# Editing a nanobody against a RelE/ParE family toxin

The target is a RelE/ParE family toxin from a type II toxin-antitoxin system of Mucilaginibacter. The site combines a helix face with neighbouring strands rich in hydrophobic side chains, bordered by polar loops.

Target sequence: MKFEIVFSDAAHETFTAIQSQILDKWGKKSVIKFEKRVLKILEIISVSPFIYEAANINVNVRKASVHKNCSCFYKIGETSITVLFFWDNRQEPM

Starting nanobody: DVQLVESGGGSVQAGGSLRLSCAASGRTSDIFIVAWFRQAPGKEREFVVAINWDDGSTSYADSVKGRFTISVDNAKDTVYLQMNSLKPEDTAVYYCAAITLSIGEDDVPTYWGLGTQVTVSS

The two are predicted to dock like this:
Amino acid sequence: MKFEIVFSDAAHETFTAIQSQILDKWGKKSVIKFEKRVLKILEIISVSPFIYEAANINVNVRKASVHKNCSCFYKIGETSITVLFFWDNRQEPM
Amino acid sequence: DVQLVESGGGSVQAGGSLRLSCAASGRTSDIFIVAWFRQAPGKEREFVVAINWDDGSTSYADSVKGRFTISVDNAKDTVYLQMNSLKPEDTAVYYCAAITLSIGEDDVPTYWGLGTQVTVSS
């Protein structure tokens, strides 16, 4: 079973903000590495949504690590997974 | 539904301080994350800071770390952004946003305020 992945408005905004920050600090190759890590995580959660730790089990929210100090919050629905927010405190390049 | 109202914007000289407020009303128990974004004329909206309503953890954009502090008053359902050592580059409309979660629902709506103007003069 493969879940459909949907981005919330905040997920779009935070993803774009992290891309811009990485580009400014470390250049395009680092942005591509970040994007590839996110795509890999989205693929994993689309087929195994419960693999990452629970952030709030009452509302089915989980937290996947994209990189040290960079996380992706997502909610597991009946037929889709909603990416909620990219949480970034990264001090290192991707 | 959640309604957000920003306040506290204005004009200050470089090096000055402002405190923004984001007052939440409605189904505030559903709030998961509150974030501040800003948009300068002719530029894309950029992330400033977020706070996780459940555990109090925070995430700051590099450009504001050490100068801006986010906090929450749970009794008033209000988020504050203390902005110190302001620079002309901080000039923007500041928006707060709330990501909400409801038990038993798949929808994850994001609610946005209308924004408050911050202007920092040289």

Nothing here is measured, and every statement about binding is inferred from predicted structures. Residues are numbered sequentially along each chain, without an antibody numbering scheme. All edits are to the binder, and each variant is built on and compared with the incumbent, the best design so far.

## CDR2 and the edges of the site

The first variant, A50→I, enlarges a CDR2 alanine that rests against the target's F85 and W87. Predicted affinity turns out lower. No reliable pose emerges, so the likely explanation, that a branched side chain crowds these rings, remains an inference.

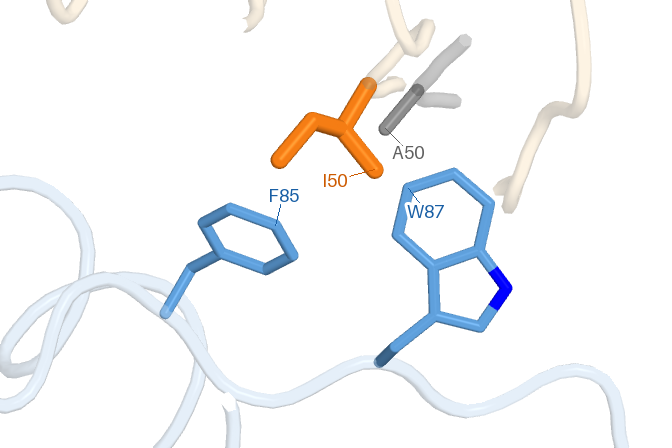
A50→I beside target F85 and W87, with the old side chain in gray, the new one in orange and target residues in blue. These views use one predicted model apiece and draw its polar contacts as dashes; the description keeps to bonds found in a majority of the models.

The next variant pairs N52→L with T110→E. N52 lies against target W87, and T110, in CDR3, against target D9. Incorporating both is predicted to boost affinity, and this becomes the incumbent. L52 reaches F73 as well as W87, while E110 hydrogen-bonds to S8 and the backbone of D9 and A10. Leucine suits aromatic neighbours, and a carboxylate suits the exposed backbone amides at the start of a helix, but neither edit can take sole credit.

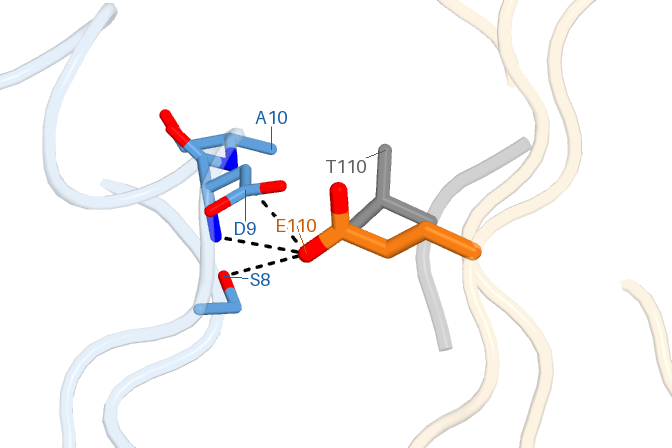
T110→E beside target S8, D9 and A10.

L52→E replaces the leucine touching target F73 and W87. Following this edit, the target is expected to be bound far worse than by the incumbent. The variant has no dependable pose, plausibly because burying a charge against aromatic rings is costly.

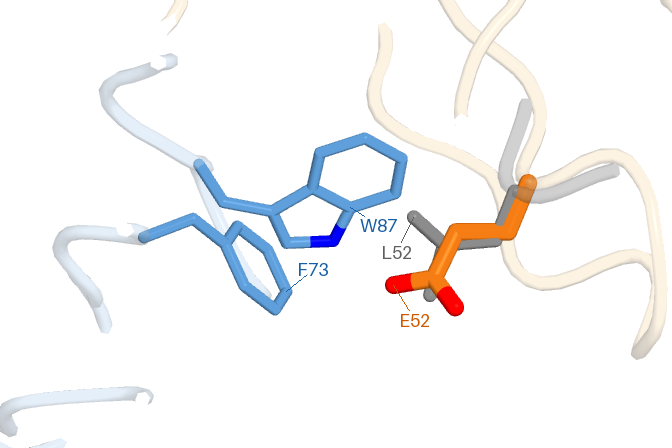
L52→E, overlaid on the incumbent's pose, beside target F73 and W87.

S59→D comes together with I103→V. S59 touches target W87 and hydrogen-bonds to the backbone of D88, while I103, in CDR3, contacts target N58. The variant binds worse in the prediction. D59 keeps the hydrogen bond and now presses against the acidic D88, and V103 only grazes N58 and V59. The binder's I33 and L52 also lose aromatic contacts. Either edit could be responsible.

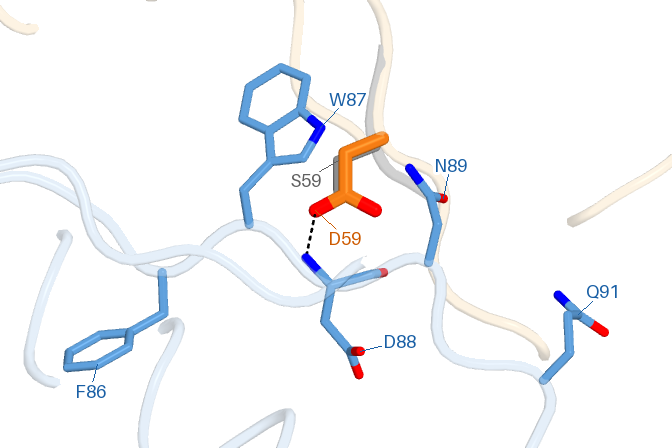
S59→D near target W87, D88 and N89.

S59→Q changes that serine, beside target W87 and D88, on its own. The model marks it as affinity-lowering. Q59 keeps the backbone hydrogen bond and packs against D88, but the binder's I33 loses W87 and its F47 loses F85. Both larger replacements at 59 coincide with I33 leaving W87, which suggests that extra bulk disturbs the neighbouring packing.

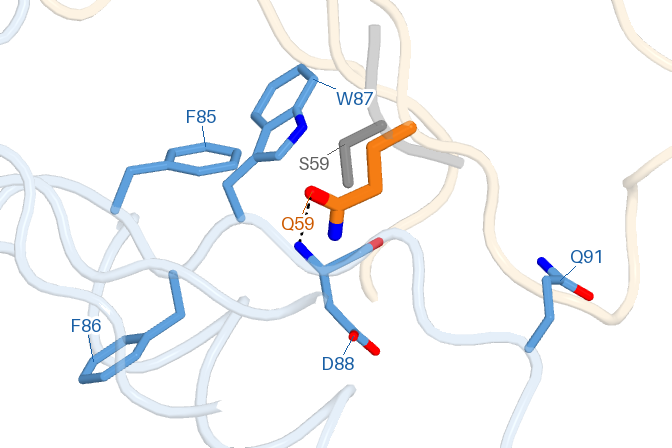
S59→Q near target F85, W87 and D88.

A50→W puts the largest side chain where alanine meets target F85 and W87. Computed affinity turns out much lower, and no convincing pose is found. Isoleucine and tryptophan are both hydrophobic, so the problem at 50 is probably space.

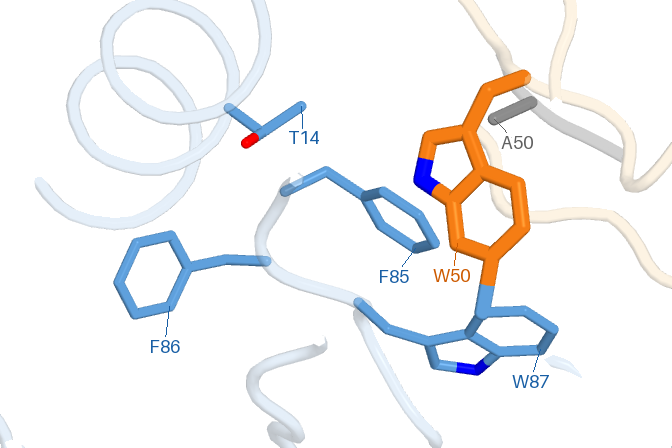
A50→W near target T14, F85 and W87.

## CDR3 and the aromatic patch

D106→G removes a CDR3 aspartate that touches target G77 and hydrogen-bonds to the backbone of E78, close to that residue's negative charge. The edit is predicted to boost affinity greatly and is carried forward. G106 makes no lasting contact, but the pose shifts. The binder's F37 gains T14 and its I99 gains L84, while a few other contacts go. Relief of charge repulsion may contribute, as may glycine's backbone freedom.

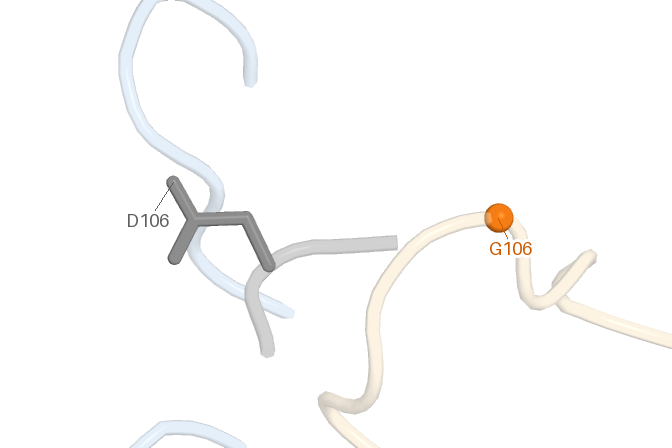
D106→G with the two binders overlaid and no target residue close enough to draw.

L52→F alters a leucine that now touches only target W87. The target is expected to be bound much more weakly than by the incumbent, and the variant does not settle into a trustworthy pose. A rigid ring may be too bulky here. Together with the glutamate result, this suggests that both size and polarity matter at 52.

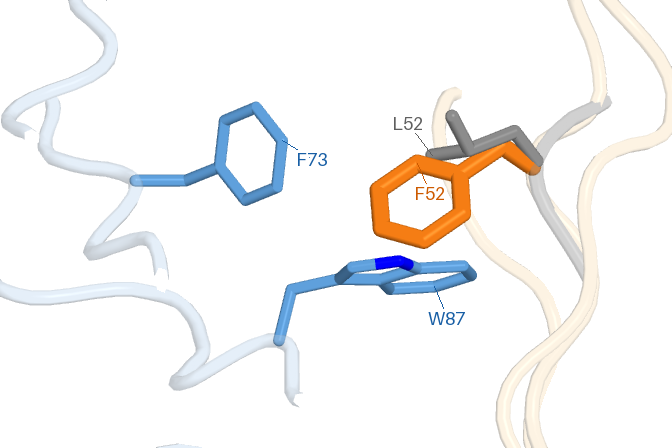
L52→F, overlaid on the incumbent's pose, beside target F73 and W87.

E110→Q neutralizes the glutamate that lies against target S8 and D9 and hydrogen-bonds to the backbone of D9 and A10. This variant is modelled as binding far worse. Q110 bonds to S8 and the A10 backbone but loses the D9 backbone bond, and the binder's F37–T14 and I99–L84 contacts with the target disappear. The negative charge seems useful despite the nearby D9, perhaps because it caps the helix.

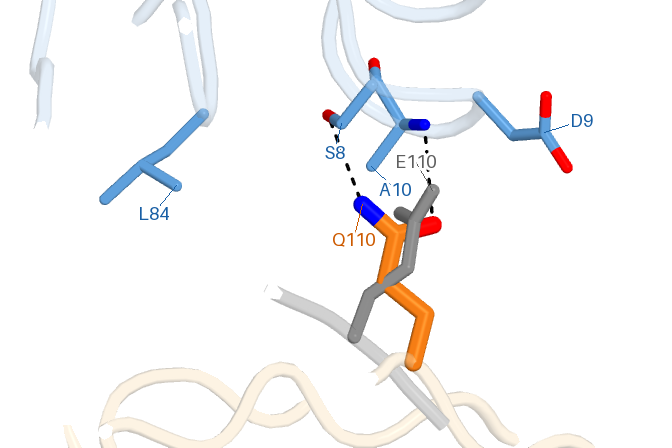
E110→Q near target S8, D9 and A10.

E110→G removes the same side chain from target S8, D9 and A10 altogether. The prediction classes it as affinity-lowering. G110 has no persistent contact, consistent with losing a helix cap. The contacts do not explain why glycine costs less than glutamine.

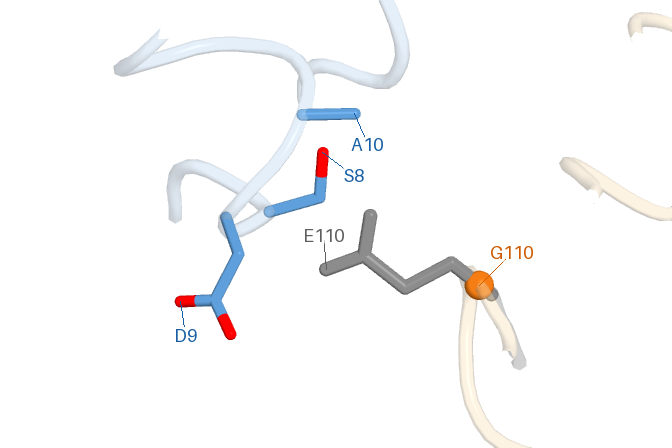
E110→G near target S8, D9 and A10.

## CDR1 and its neighbours

I33→D changes a CDR1 isoleucine nestled among target F73, F85 and W87. Predicted affinity turns out far lower, with no credible pose. Aspartate would probably give up both the hydrophobic packing and its own hydration in this cluster of rings.

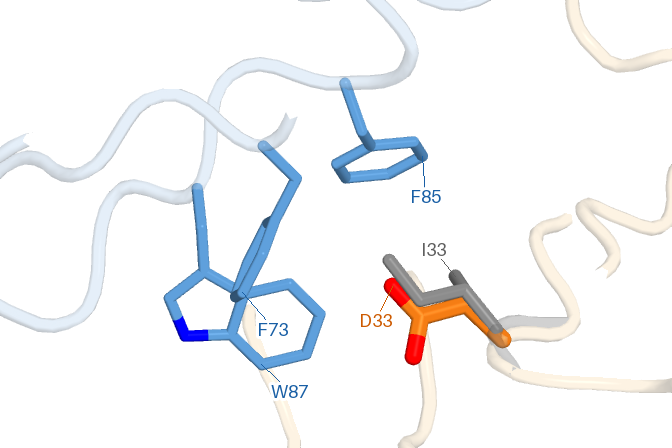
I33→D, overlaid on the incumbent's pose, beside target F73, F85 and W87.

Another variant combines A35→L and D54→E. A35 touches target F85, and D54, in CDR2, hydrogen-bonds to target N56. Incorporating the pair leaves expected affinity about the same, so the incumbent stays. L35 contacts A10 instead, and E54 merely brushes N56. The binder's F32 gains F85, while F47 and A50 lose it and A50 also loses W87. The gains and losses may cancel.

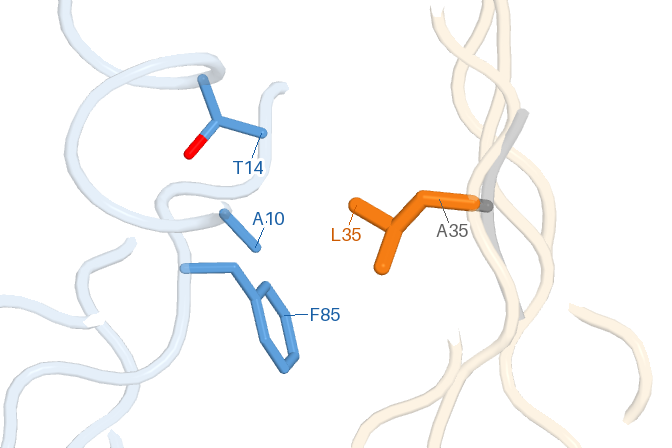
A35→L near target A10, T14 and F85.

F32→Y adds a hydroxyl to the ring that rests on target F73. The target is then predicted to be bound far worse than by the incumbent. Y32 contacts V61 and L84 in place of F73. The hydroxyl may fit poorly in these nonpolar surroundings and displace the ring.

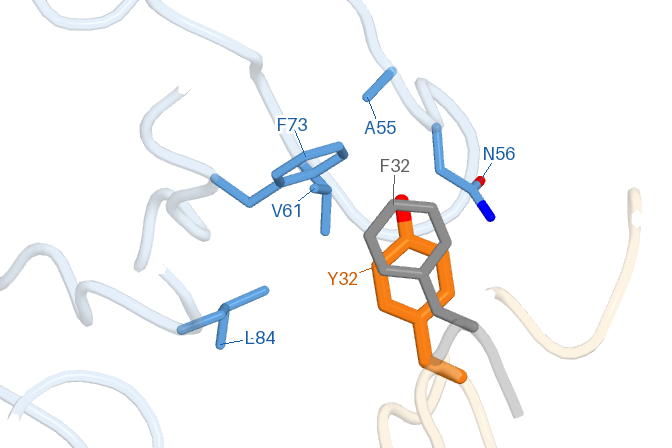
F32→Y near target V61, F73 and L84.

## Along the CDR3 loop

E105→P changes a residue with no regular target contact in the incumbent. The variant binds better in the model and becomes the incumbent. P105 makes no regular contact either, but the binder's I103 gains target N60. Proline may steady the loop in a useful shape.

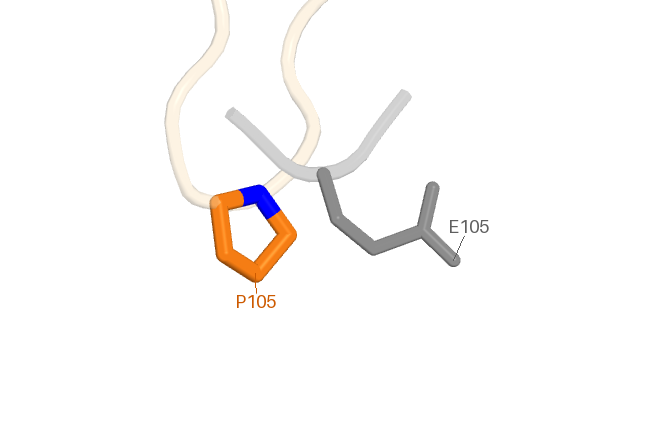
E105→P, with no target residue close enough to draw.

G106→D restores the aspartate where glycine has no sustained target contact. This is computed to be strongly affinity-lowering. D106 also stays clear of the target, yet the binder's F32, L101 and I103 lose V61, N56 and N60 respectively. With no close approach to E78 this time, loop shape explains both results at 106 better than direct repulsion alone.

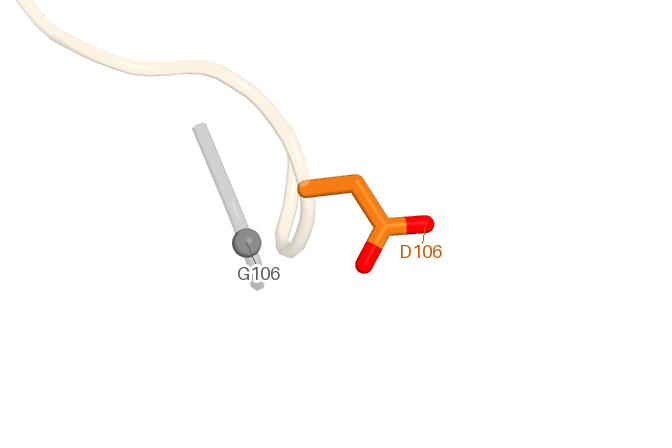
G106→D, with no target residue close enough to draw.

T100→L is paired with L101→F. T100 only skims target K75 and L84, whereas L101 contacts target N56 and V61 and makes a backbone hydrogen bond to N58. Modelled affinity turns out much lower. L100 scarcely reaches L84, and F101 keeps the packing but loses the hydrogen bond. The binder's D54 loses its bond to N56, and I103 leaves N60. Added bulk may displace the loop, though the two edits cannot be separated.

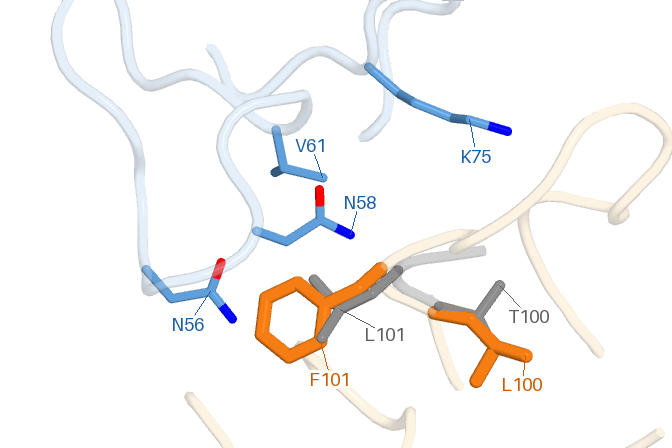
T100→L and L101→F near target N56, N58, V61 and K75.

T100→R replaces only the threonine that skims target K75 and L84. Incorporating it is predicted to reduce affinity. R100 finds no stable partner, the binder's S102 loses its backbone hydrogen bond to K75, and I103 again leaves N60. A larger residue at 100 may unsettle the loop, and arginine's charge could also be unwelcome near K75.

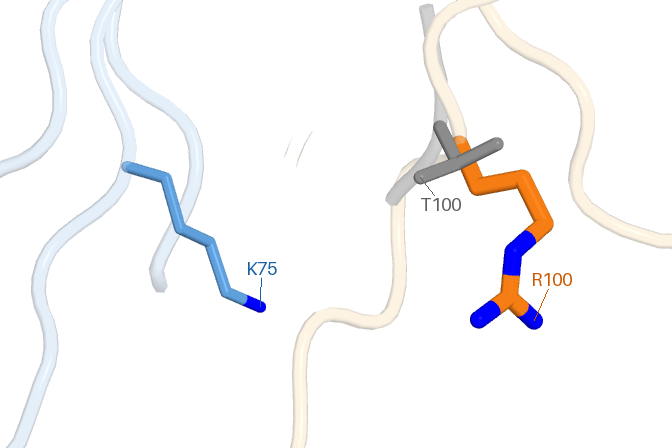
T100→R near target K75.

## What the target wants from a binder

The best design carries N52→L, E105→P, D106→G and T110→E. It is predicted to bind far better than the starting nanobody, with a confidently modelled interface.

Final sequence: DVQLVESGGGSVQAGGSLRLSCAASGRTSDIFIVAWFRQAPGKEREFVVAILWDDGSTSYADSVKGRFTISVDNAKDTVYLQMNSLKPEDTAVYYCAAITLSIGPGDVPEYWGLGTQVTVSS

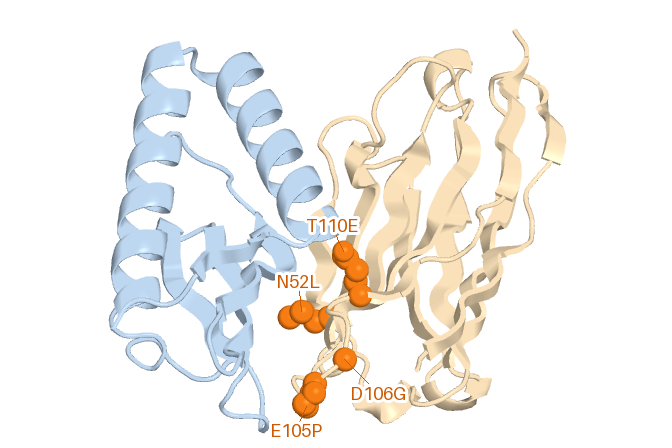
The whole final complex, with the target in pale blue, the binder in pale orange and side chains that differ from the start as orange spheres.

The predictions favor closely fitted nonpolar side chains over the target's V61, F73, F85 and W87. On the binder, that means phenylalanine at 32, isoleucine at 33, a small alanine at 50 and leucine at 52, with a compact serine at 59 bonding to the target's D88 backbone.

At the target helix, they favor glutamate at binder position 110, facing the backbone of D9 and A10. The binder's framework residues F37 and F47 cover the helix, and R45 and D62 form salt bridges with target E13 and K25, although no variant tests these four.

In CDR3, they favor proline at 105 and glycine at 106, which probably help position L101, S102 and I103 against the target's N56, N58, N60 and K75.

The changes to avoid, according to the predictions, are negative charge at 33 or 52, a hydroxyl on the ring at 32, aspartate at 106, loss of the carboxylate at 110, and extra bulk at 50, 52, 59 or 100.